The target is a bacterial GDP-mannose pyrophosphatase, with this sequence: MSGVLPWERKEIHRLSDCRIFDVFESVSLSPLTNKEHSFYYIDTADWVNVIPVTDNNEVVMVKQFRHGSQEITLEIPGGIVDPGEDPEKAAIRECAEETGYSLGSIFSLGSFNPNPAIFSNRLHTFVGANCFQNSQIKNTNTEQTEVELVDIGKLSQLLTDGTIDHALVNATLWKWLYQSQSS

Our starting design is a minibinder of 70 residues: NDERLEGDRRYLARLQYRAAQAQKELAEDPGGPQAPRLKARIPMLQSQIAIIQEQIRELEAELDDDDDDQ

Folding the sequences together gives this model.
């Protein structure tokens, strides 16, 4: 049998409710020692992001302030999946809300496990083609975004020089760039 | 209280959603490259669902109790 075995989760305790996420303690049984240990994790809604591509070979990106790292980041549109919402619909909605762009078509790039050490959710990723601006940005009271159009030909440079350094944005854009060249 | 019960019900709903999505994905491509991960993930989600369901039942019983010690 493999040397890496799953642990048995025996108890689950919610420690805090931080509105958009919850902090949990789980008490899990070691398969090696048969002793219980506490582990901590965050549960939140699944996430989406989308690469909106214009007919001019530009990606519609967003700048926004991120409270966790206290910095303005260059990202692709994204957000949370609302209760009962299909991830593809969430991607379309978030793109429209954050950028004012609608998508002509949309394709799944699959999903990622964002941070399996402490997060329980998944990130669902998409590409939107033939996107066009047909509305105003509709940010919430706590969200502010600014659109930046980025030539696809410049993405590799921005990814490698750290201008785009959000890890999940990097994962999504590099996966898309590789697949676009290899297919 | 009501806040604790609401929080536990929210978590249960997320677990049930993820279990349903994993089951659907496996059914749509049972021999696909994601099948081993999904086959391992589904029992783990079901185990967590069972734990939270029991905790909710216990809290509901406490709230419905006619205990005079209110």
């Amino acid at each position: 049998m493999s040397g890496v075995l799953p642990w048995e989760r025996k108890e689950i305790h919610r420690l805090s409710d931080c509105r958009i996420f919850d902090v949990f303690e789980s008490v899990s049984l070691s398969p090696l020692t048969n002793k219980e240990h506490s582990f901590y994790y965050i549960d939140t809604a699944d996430w989406v992001n989308v690469i909106p591509v214009t007919d001019n070979n530009e990606v519609v990106m967003v700048k926004q302030f991120r409270h966790g790292s206290q910095e303005i980041t260059l990202e692709i549109p994204g957000g949370i999946v609302d209760p009962g919402e299909d991830p593809e619909k969430a991607a379309i909605r978030e793109c429209a809300e954050e950028t004012g762009y609608s998508l002509g078509s949309i394709f799944s790039l699959g999903s990622f496990n964002p941070n399996p050490a402490i997060f329980s959710n998944r990130l669902h990723t998409f590409v939107g083609a033939n996107c066009f601006q047909n509305s105003q940005i509709k940010n919430t009271n706590t969200e502010q975004t600014e659109v930046e159009l980025v030539d696809i030909g410049k993405l590799s440079q921005l990814l490698t020089d750290g201008t785009i350094d959000h890890a999940l944005v990097n994962a999504t854009l590099w996966k898309w760039l590789y697949q676009s060249q290899s297919s | 209280n009501d806040e604790r019960l609401e929080g536990d019900r929210r978590y249960l709903a997320r677990l049930q959603y993820r279990a349903a999505q994993a089951q659907k994905e496996l059914a749509e491509d049972p021999g696909g490259p994601q099948a081993p991960r999904l086959k391992a993930r589904i029992p783990m989600l079901q185990s967590q669902i069972a734990i939270i369901q029991e905790q909710i039942r216990e809290l509901e019983a406490e709230l419905d109790d006619d205990d005079d010690d209110q």

The site is made mostly of strands and loops, and the binder lays two helices across it. Helix 1 faces acidic ground: binder R10, R14 and R18 reach toward target D17, D22, D43 and D46, while binder Y11 rests against target I12, F24, Y41 and D43. Helix 2 gathers binder Q48, I51, I52 and Q55 around target R9 and I12. Both chains have an R14, so keep an eye on whose it is.

Every structure and outcome here is computed, by comparing predicted interfaces, and nothing is measured. Each mutant is built on the best design so far, which we call the baseline, and is judged against it.

## R10H

We begin on helix 1 with R10H. Binder R10 forms salt bridges with target D17 and D22, but it also sits near the positive charge of target R14.

The swap is predicted to leave binding about the same, so we keep the starting design. The histidine only grazes target D22. Binder R14 also loses its bridge to that aspartate, while binder R18 gains a hydrogen bond to target S120. Perhaps the bridges at position 10 are worth little on balance because they come with repulsion next door.

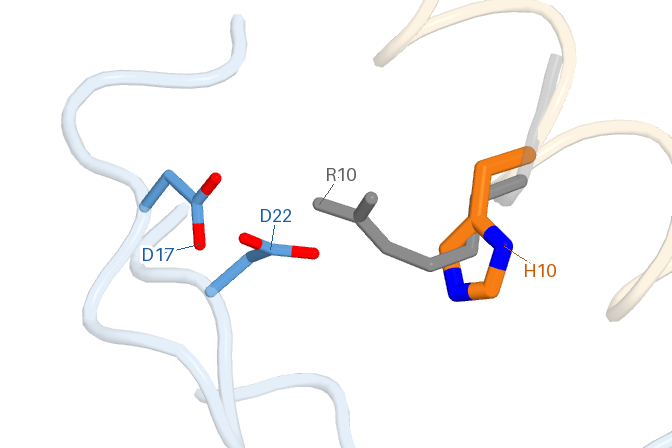
R10H beside target D17 and D22, with the old side chain in gray, the new one in orange and target residues in blue. These views use one predicted model apiece and draw its polar contacts as dashes; the discussion ignores those that don't recur across predictions.

## R14H and I51Q

This mutant changes both helices, with R14H and I51Q. Binder R14 bridges to target D22 and D43 and lies against T44 and A45. Binder I51 leans on target R9 and I12.

The pair is predicted to weaken binding, and the baseline stands. The mutant cannot be placed on the target with confidence, so we have no new contacts to read. Losing a positive charge among acids could hurt, as could making a hydrophobic contact polar, and we cannot separate the two.

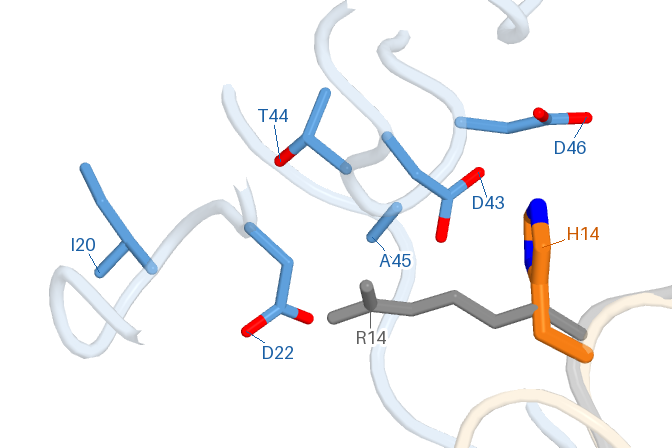
R14H, with the mutant laid onto the earlier design's pose, among target I20, D22, D43, T44, A45 and D46.

## Y17E

Now take Y17E, on helix 1. The binder's tyrosine makes only glancing contact with target D46, E85 and P87.

Predicted binding hardly moves, and the swap is not kept. The glutamate finds a hydrogen bond to the backbone of target G84. Meanwhile, binder Y11 stops packing against target Y41, and binder R14 loses its bridge to target D22. These changes may offset one another, and the tyrosine probably has little to give up.

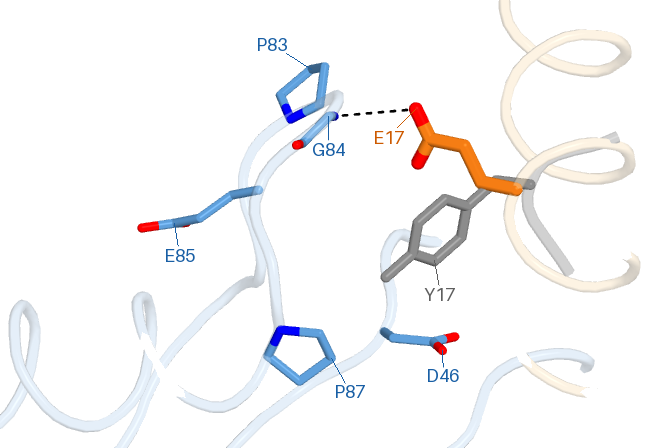
Y17E near target D46, P83, G84, E85 and P87.

## Y17W

At the same position, Y17W puts a larger ring system in place of the tyrosine that skims target D46, E85 and P87.

This swap is predicted to strengthen binding, and the mutant becomes our baseline. The tryptophan settles against target D46, V81 and P87. Valine and proline offer nonpolar surface amid the acidic residues, and the broad indole probably covers it better than tyrosine does. Since nothing else is swapped, the credit belongs to W17.

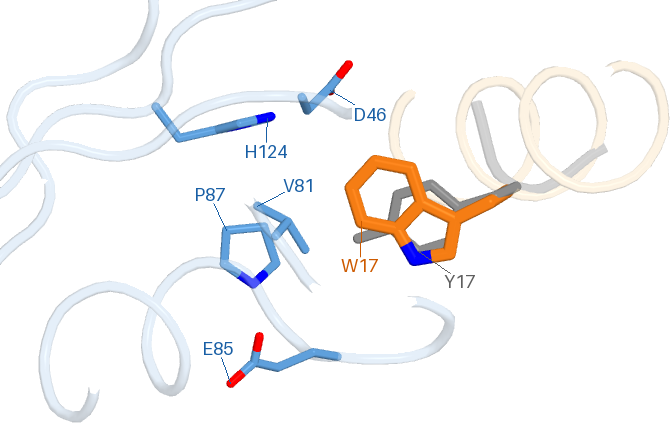
Y17W with target D46, V81, E85, P87 and H124.

## E3L and I51D

Here we combine E3L and I51D. Binder E3, early in helix 1, makes a hydrogen bond through its backbone to target R14. Binder I51 lies against target R9, K10 and I12.

Together they are predicted to weaken binding, so neither goes forward. L3 keeps the backbone bond, but D51 finds no lasting contact, despite the basic residues nearby. Binder Q48 loses its hydrogen bond to target R9, and binder Y11 and R18 lose packing against target Y41 and N121, respectively, although binder R14 gains a bond to the backbone of target D43. The missing isoleucine is the likelier cause, but E3L could contribute.

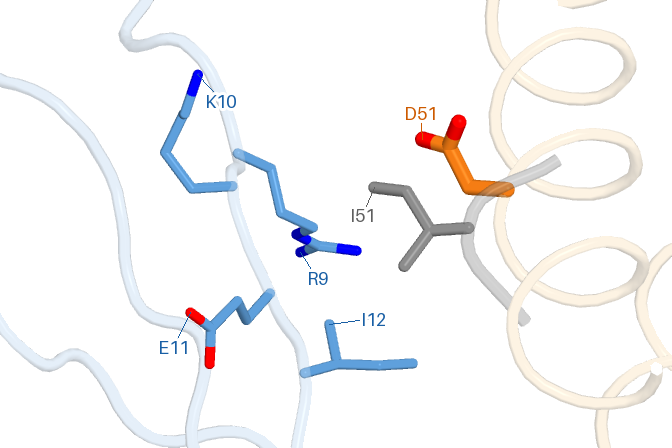
I51D beside target R9, K10, E11 and I12.

## W17K

What about a positive charge at position 17? W17K replaces the indole that rests on target D46, V81 and P87.

The lysine is predicted to weaken binding, and W17 stays. K17 makes a hydrogen bond to the backbone of target E85, but the packing is gone and no salt bridge appears. It seems that this spot rewards broad surface contact more than charge, which also fits the lack of gain from glutamate.

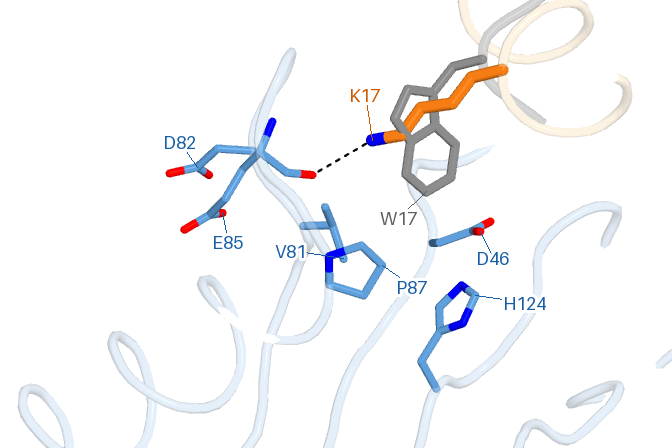
W17K among target D46, V81, D82, E85, P87 and H124.

## R18F and I52L

Next come R18F and I52L. Binder R18 forms salt bridges with target D43 and D46, donates a hydrogen bond to the T44 backbone and lies against N121. Binder I52 touches target I12.

This mutant is predicted to weaken binding greatly, and we set it aside. No reliable arrangement of the complex emerges. Phenylalanine can supply neither the charge nor the side-chain hydrogen bonds of arginine, which makes R18F the natural suspect. Still, the change of shape at position 52 is not tested alone.

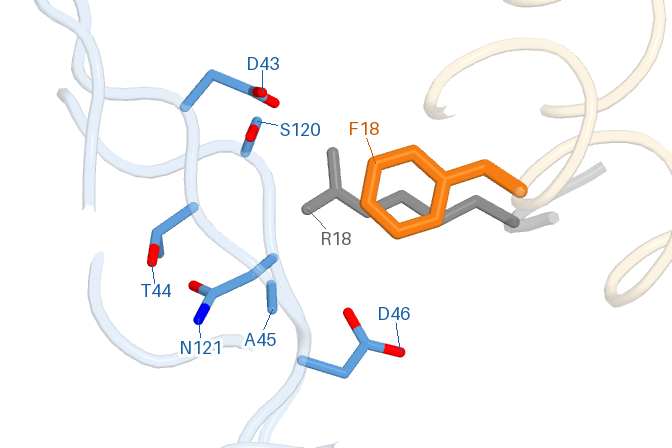
R18F with target D43, T44, A45, D46, S120 and N121.

## R4Q and I51V

Consider R4Q together with I51V. Binder R4 just brushes target R14, while binder I51 sits against target R9, K10 and I12.

The combination is predicted to weaken binding, so the baseline holds. Q4 brushes target R14 much as before. V51, shorter by one carbon, reaches only target I12, and binder Q48 and I52 both lose their packing against that residue. Isoleucine's full length may support this whole cluster, though we cannot rule out an effect of R4Q.

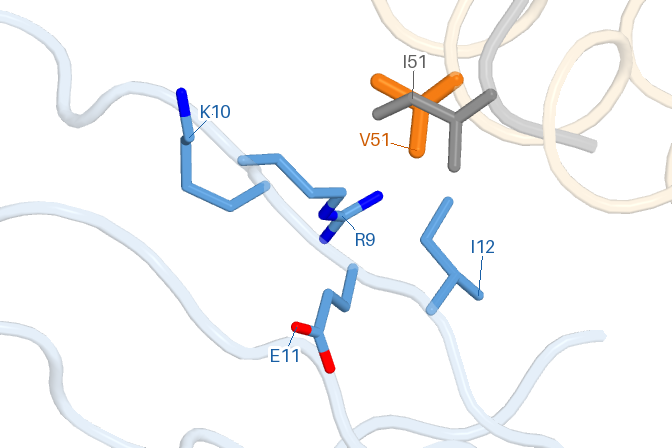
I51V next to target R9, K10, E11 and I12.

## R10K

We return to position 10 with R10K. The binder's arginine still pairs with target D17 and D22, close to target R14.

Binding is predicted to be essentially unchanged, and R10 remains. Lysine keeps the bridge to target D22 and sheds both the D17 bridge and the close approach to target R14. As with histidine, attraction and repulsion may be leaving together, so this position looks fairly tolerant.

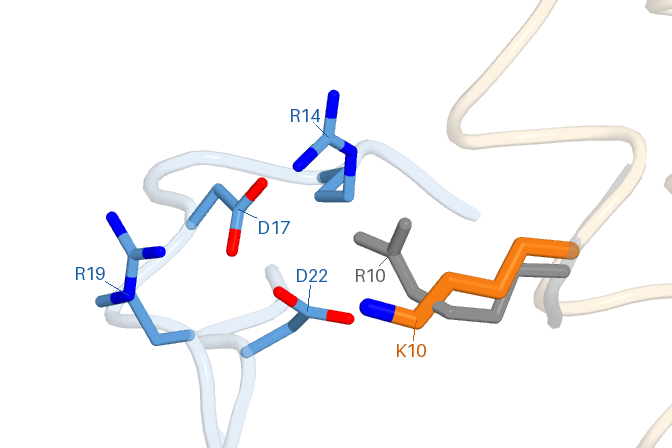
R10K near target R14, D17, R19 and D22.

## R41E and I52V

Both R41E and I52V lie on helix 2. Binder R41 is at the fringe of target S120 and R122, and binder I52 rests on target I12.

The prediction is for much the same binding, and neither swap is carried forward. E41 only skims target R122, without forming the salt bridge you might expect, and V52 nearly loses touch with target I12. Binder R37 gains packing against target R122, while binder Y11 loses it against target Y41. Either both swaps matter little or their effects cancel.

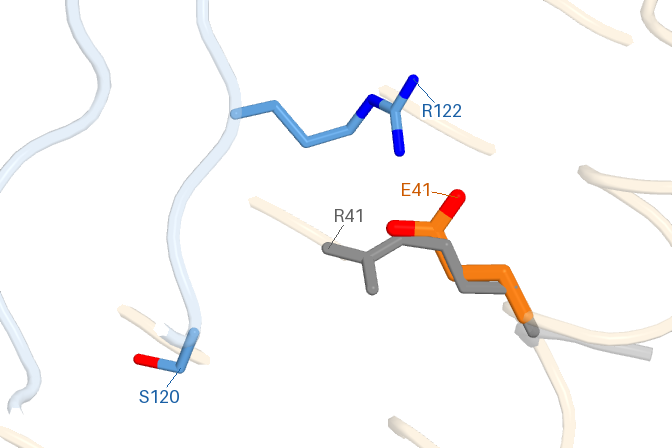
R41E beside target S120 and R122.

## Q48D

Staying on helix 2, we come to Q48D. The binder's glutamine makes a hydrogen bond to target R9 and lies against both R9 and I12.

Aspartate here is predicted to strengthen binding, and it joins W17 in the baseline. D48 forms a salt bridge with target R9 and still touches I12. Turning a neutral hydrogen bond into a charge pair is the likely gain. It apparently outweighs the loss of binder E3's backbone bond to target R14 and of binder Y11's packing against target Y41.

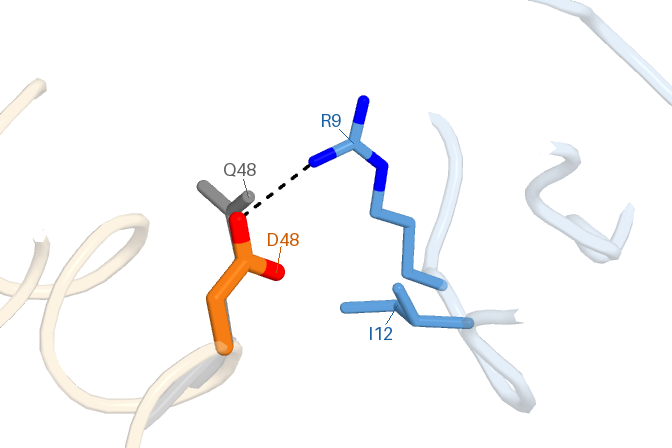
Q48D with target R9 and I12.

## R18K

Now R18K is tried alone. Recall that binder R18 bridges to target D43 and D46, bonds to the T44 backbone and touches N121.

The swap is predicted to make no real difference to binding, so the baseline keeps arginine. Lysine gives up the D46 bridge, retains the other contacts and adds a hydrogen bond to target S120. Binder R14 gains a bridge to target D22 and a bond to the D43 backbone, and binder Q21 meets target H124. A long, positive hydrogen-bond donor seems to be what suits position 18.

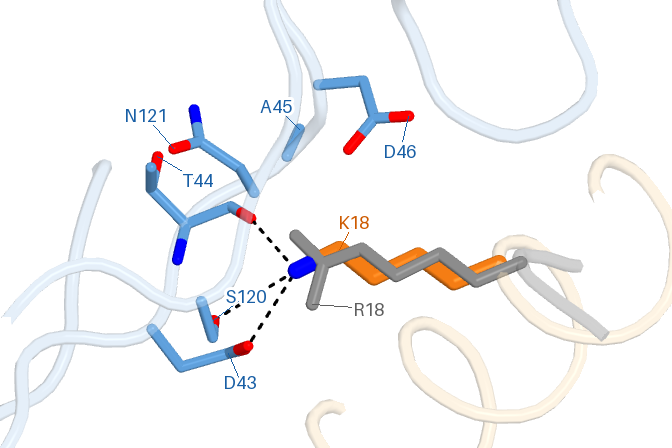
R18K among target D43, T44, A45, D46, S120 and N121.

## Q21Y and Q55N

This mutant replaces two glutamines, through Q21Y and Q55N. On helix 1, binder Q21 scarcely reaches target P87. On helix 2, binder Q55 makes a hydrogen bond to the backbone of target I12.

The pair is predicted to strengthen binding, and both swaps enter the baseline. Y21 lies against target P87 and H124. The shorter N55 preserves the backbone bond, and binder I51 gains contact with target E11. The tyrosine plausibly helps by extending the aromatic surface one helical turn from W17, but neither swap is isolated, so the credit goes to the pair.

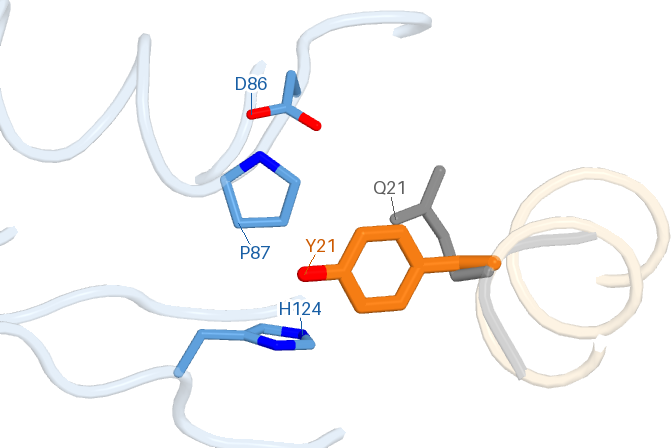
Q21Y near target D86, P87 and H124.

## N55F

With N55F, an aromatic ring replaces the binder amide that bonds to the backbone of target I12.

The ring is predicted to weaken binding, and we keep N55. F55 has no consistent partner on the target, and new packing between binder R41 and target R122 does not make up the difference. Glutamine and asparagine can both hydrogen-bond to a strand's backbone, while a phenylalanine side chain cannot, which probably explains the result.

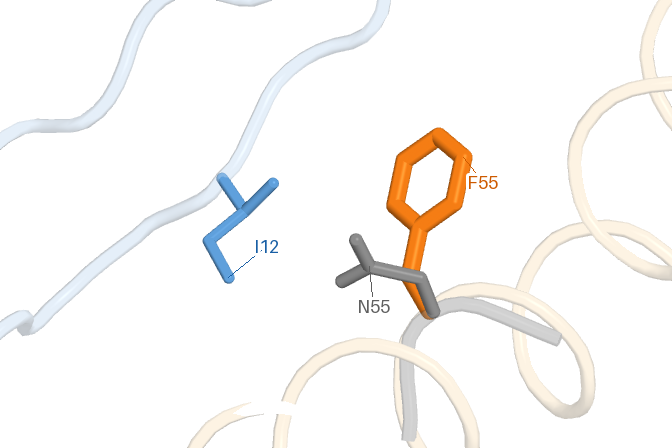
N55F beside target I12.

## W17N and R18N

Here W17N and R18N change neighbors on helix 1. Binder W17 covers target D46, V81 and P87, and binder R18 engages target D43, T44, D46 and N121.

The double swap is predicted to weaken binding, leaving the baseline as it is. Neither asparagine holds a stable contact, and binder K24 loses its salt bridge to target D86. These short, neutral side chains probably lack the reach to replace either the packing or the charge pairs, though we cannot say how much each swap costs.

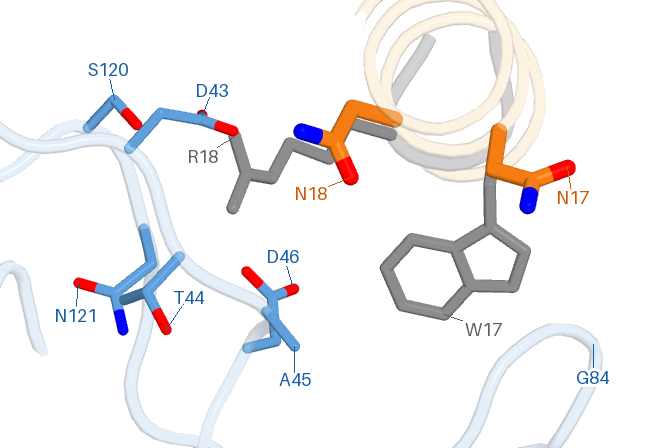
W17N and R18N with target D43, T44, A45, D46, G84, S120 and N121.

## The design and its lessons

The best design carries Y17W, Q21Y, Q48D and Q55N. Together they are predicted to strengthen binding greatly over the start, and the interface is modelled with confidence.

Here is its sequence: NDERLEGDRRYLARLQWRAAYAQKELAEDPGGPQAPRLKARIPMLQSDIAIIQENIRELEAELDDDDDDQ

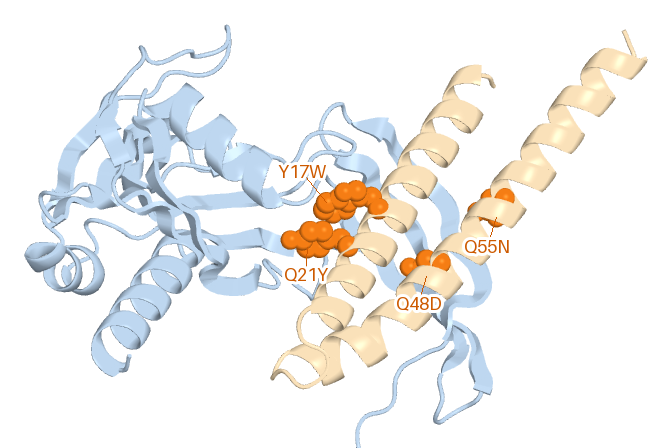
The whole final complex, with the target in pale blue, the binder in pale orange and the side chains that differ from the start as orange spheres.

So what does this target want? On helix 1, the predictions favor a long positive side chain at position 18, arginine or lysine, facing target D43 and the adjoining loop. They also favor aromatic surface over target V81, P87 and H124: tryptophan at 17 and, on the evidence of a paired swap, tyrosine at 21. Binder R14 bridges to target D43 and looks worth keeping, whereas position 10 accepts histidine or lysine. Binder Y11 contacts target F24, Y41 and D43, and binder D8 and K24 pair with target R14 and D86, respectively, but these positions are untested.

On helix 2, the predictions favor aspartate at 48 opposite target R9, isoleucine at 51 along the strand carrying target I12, and an amide at 55 for that strand's backbone. They argue against trading the tryptophan at 17 for lysine, or putting phenylalanine at 55. With less certainty, since those swaps come in pairs, they also argue against shrinking position 51, making it polar, or removing the positive charge at binder position 14 or 18.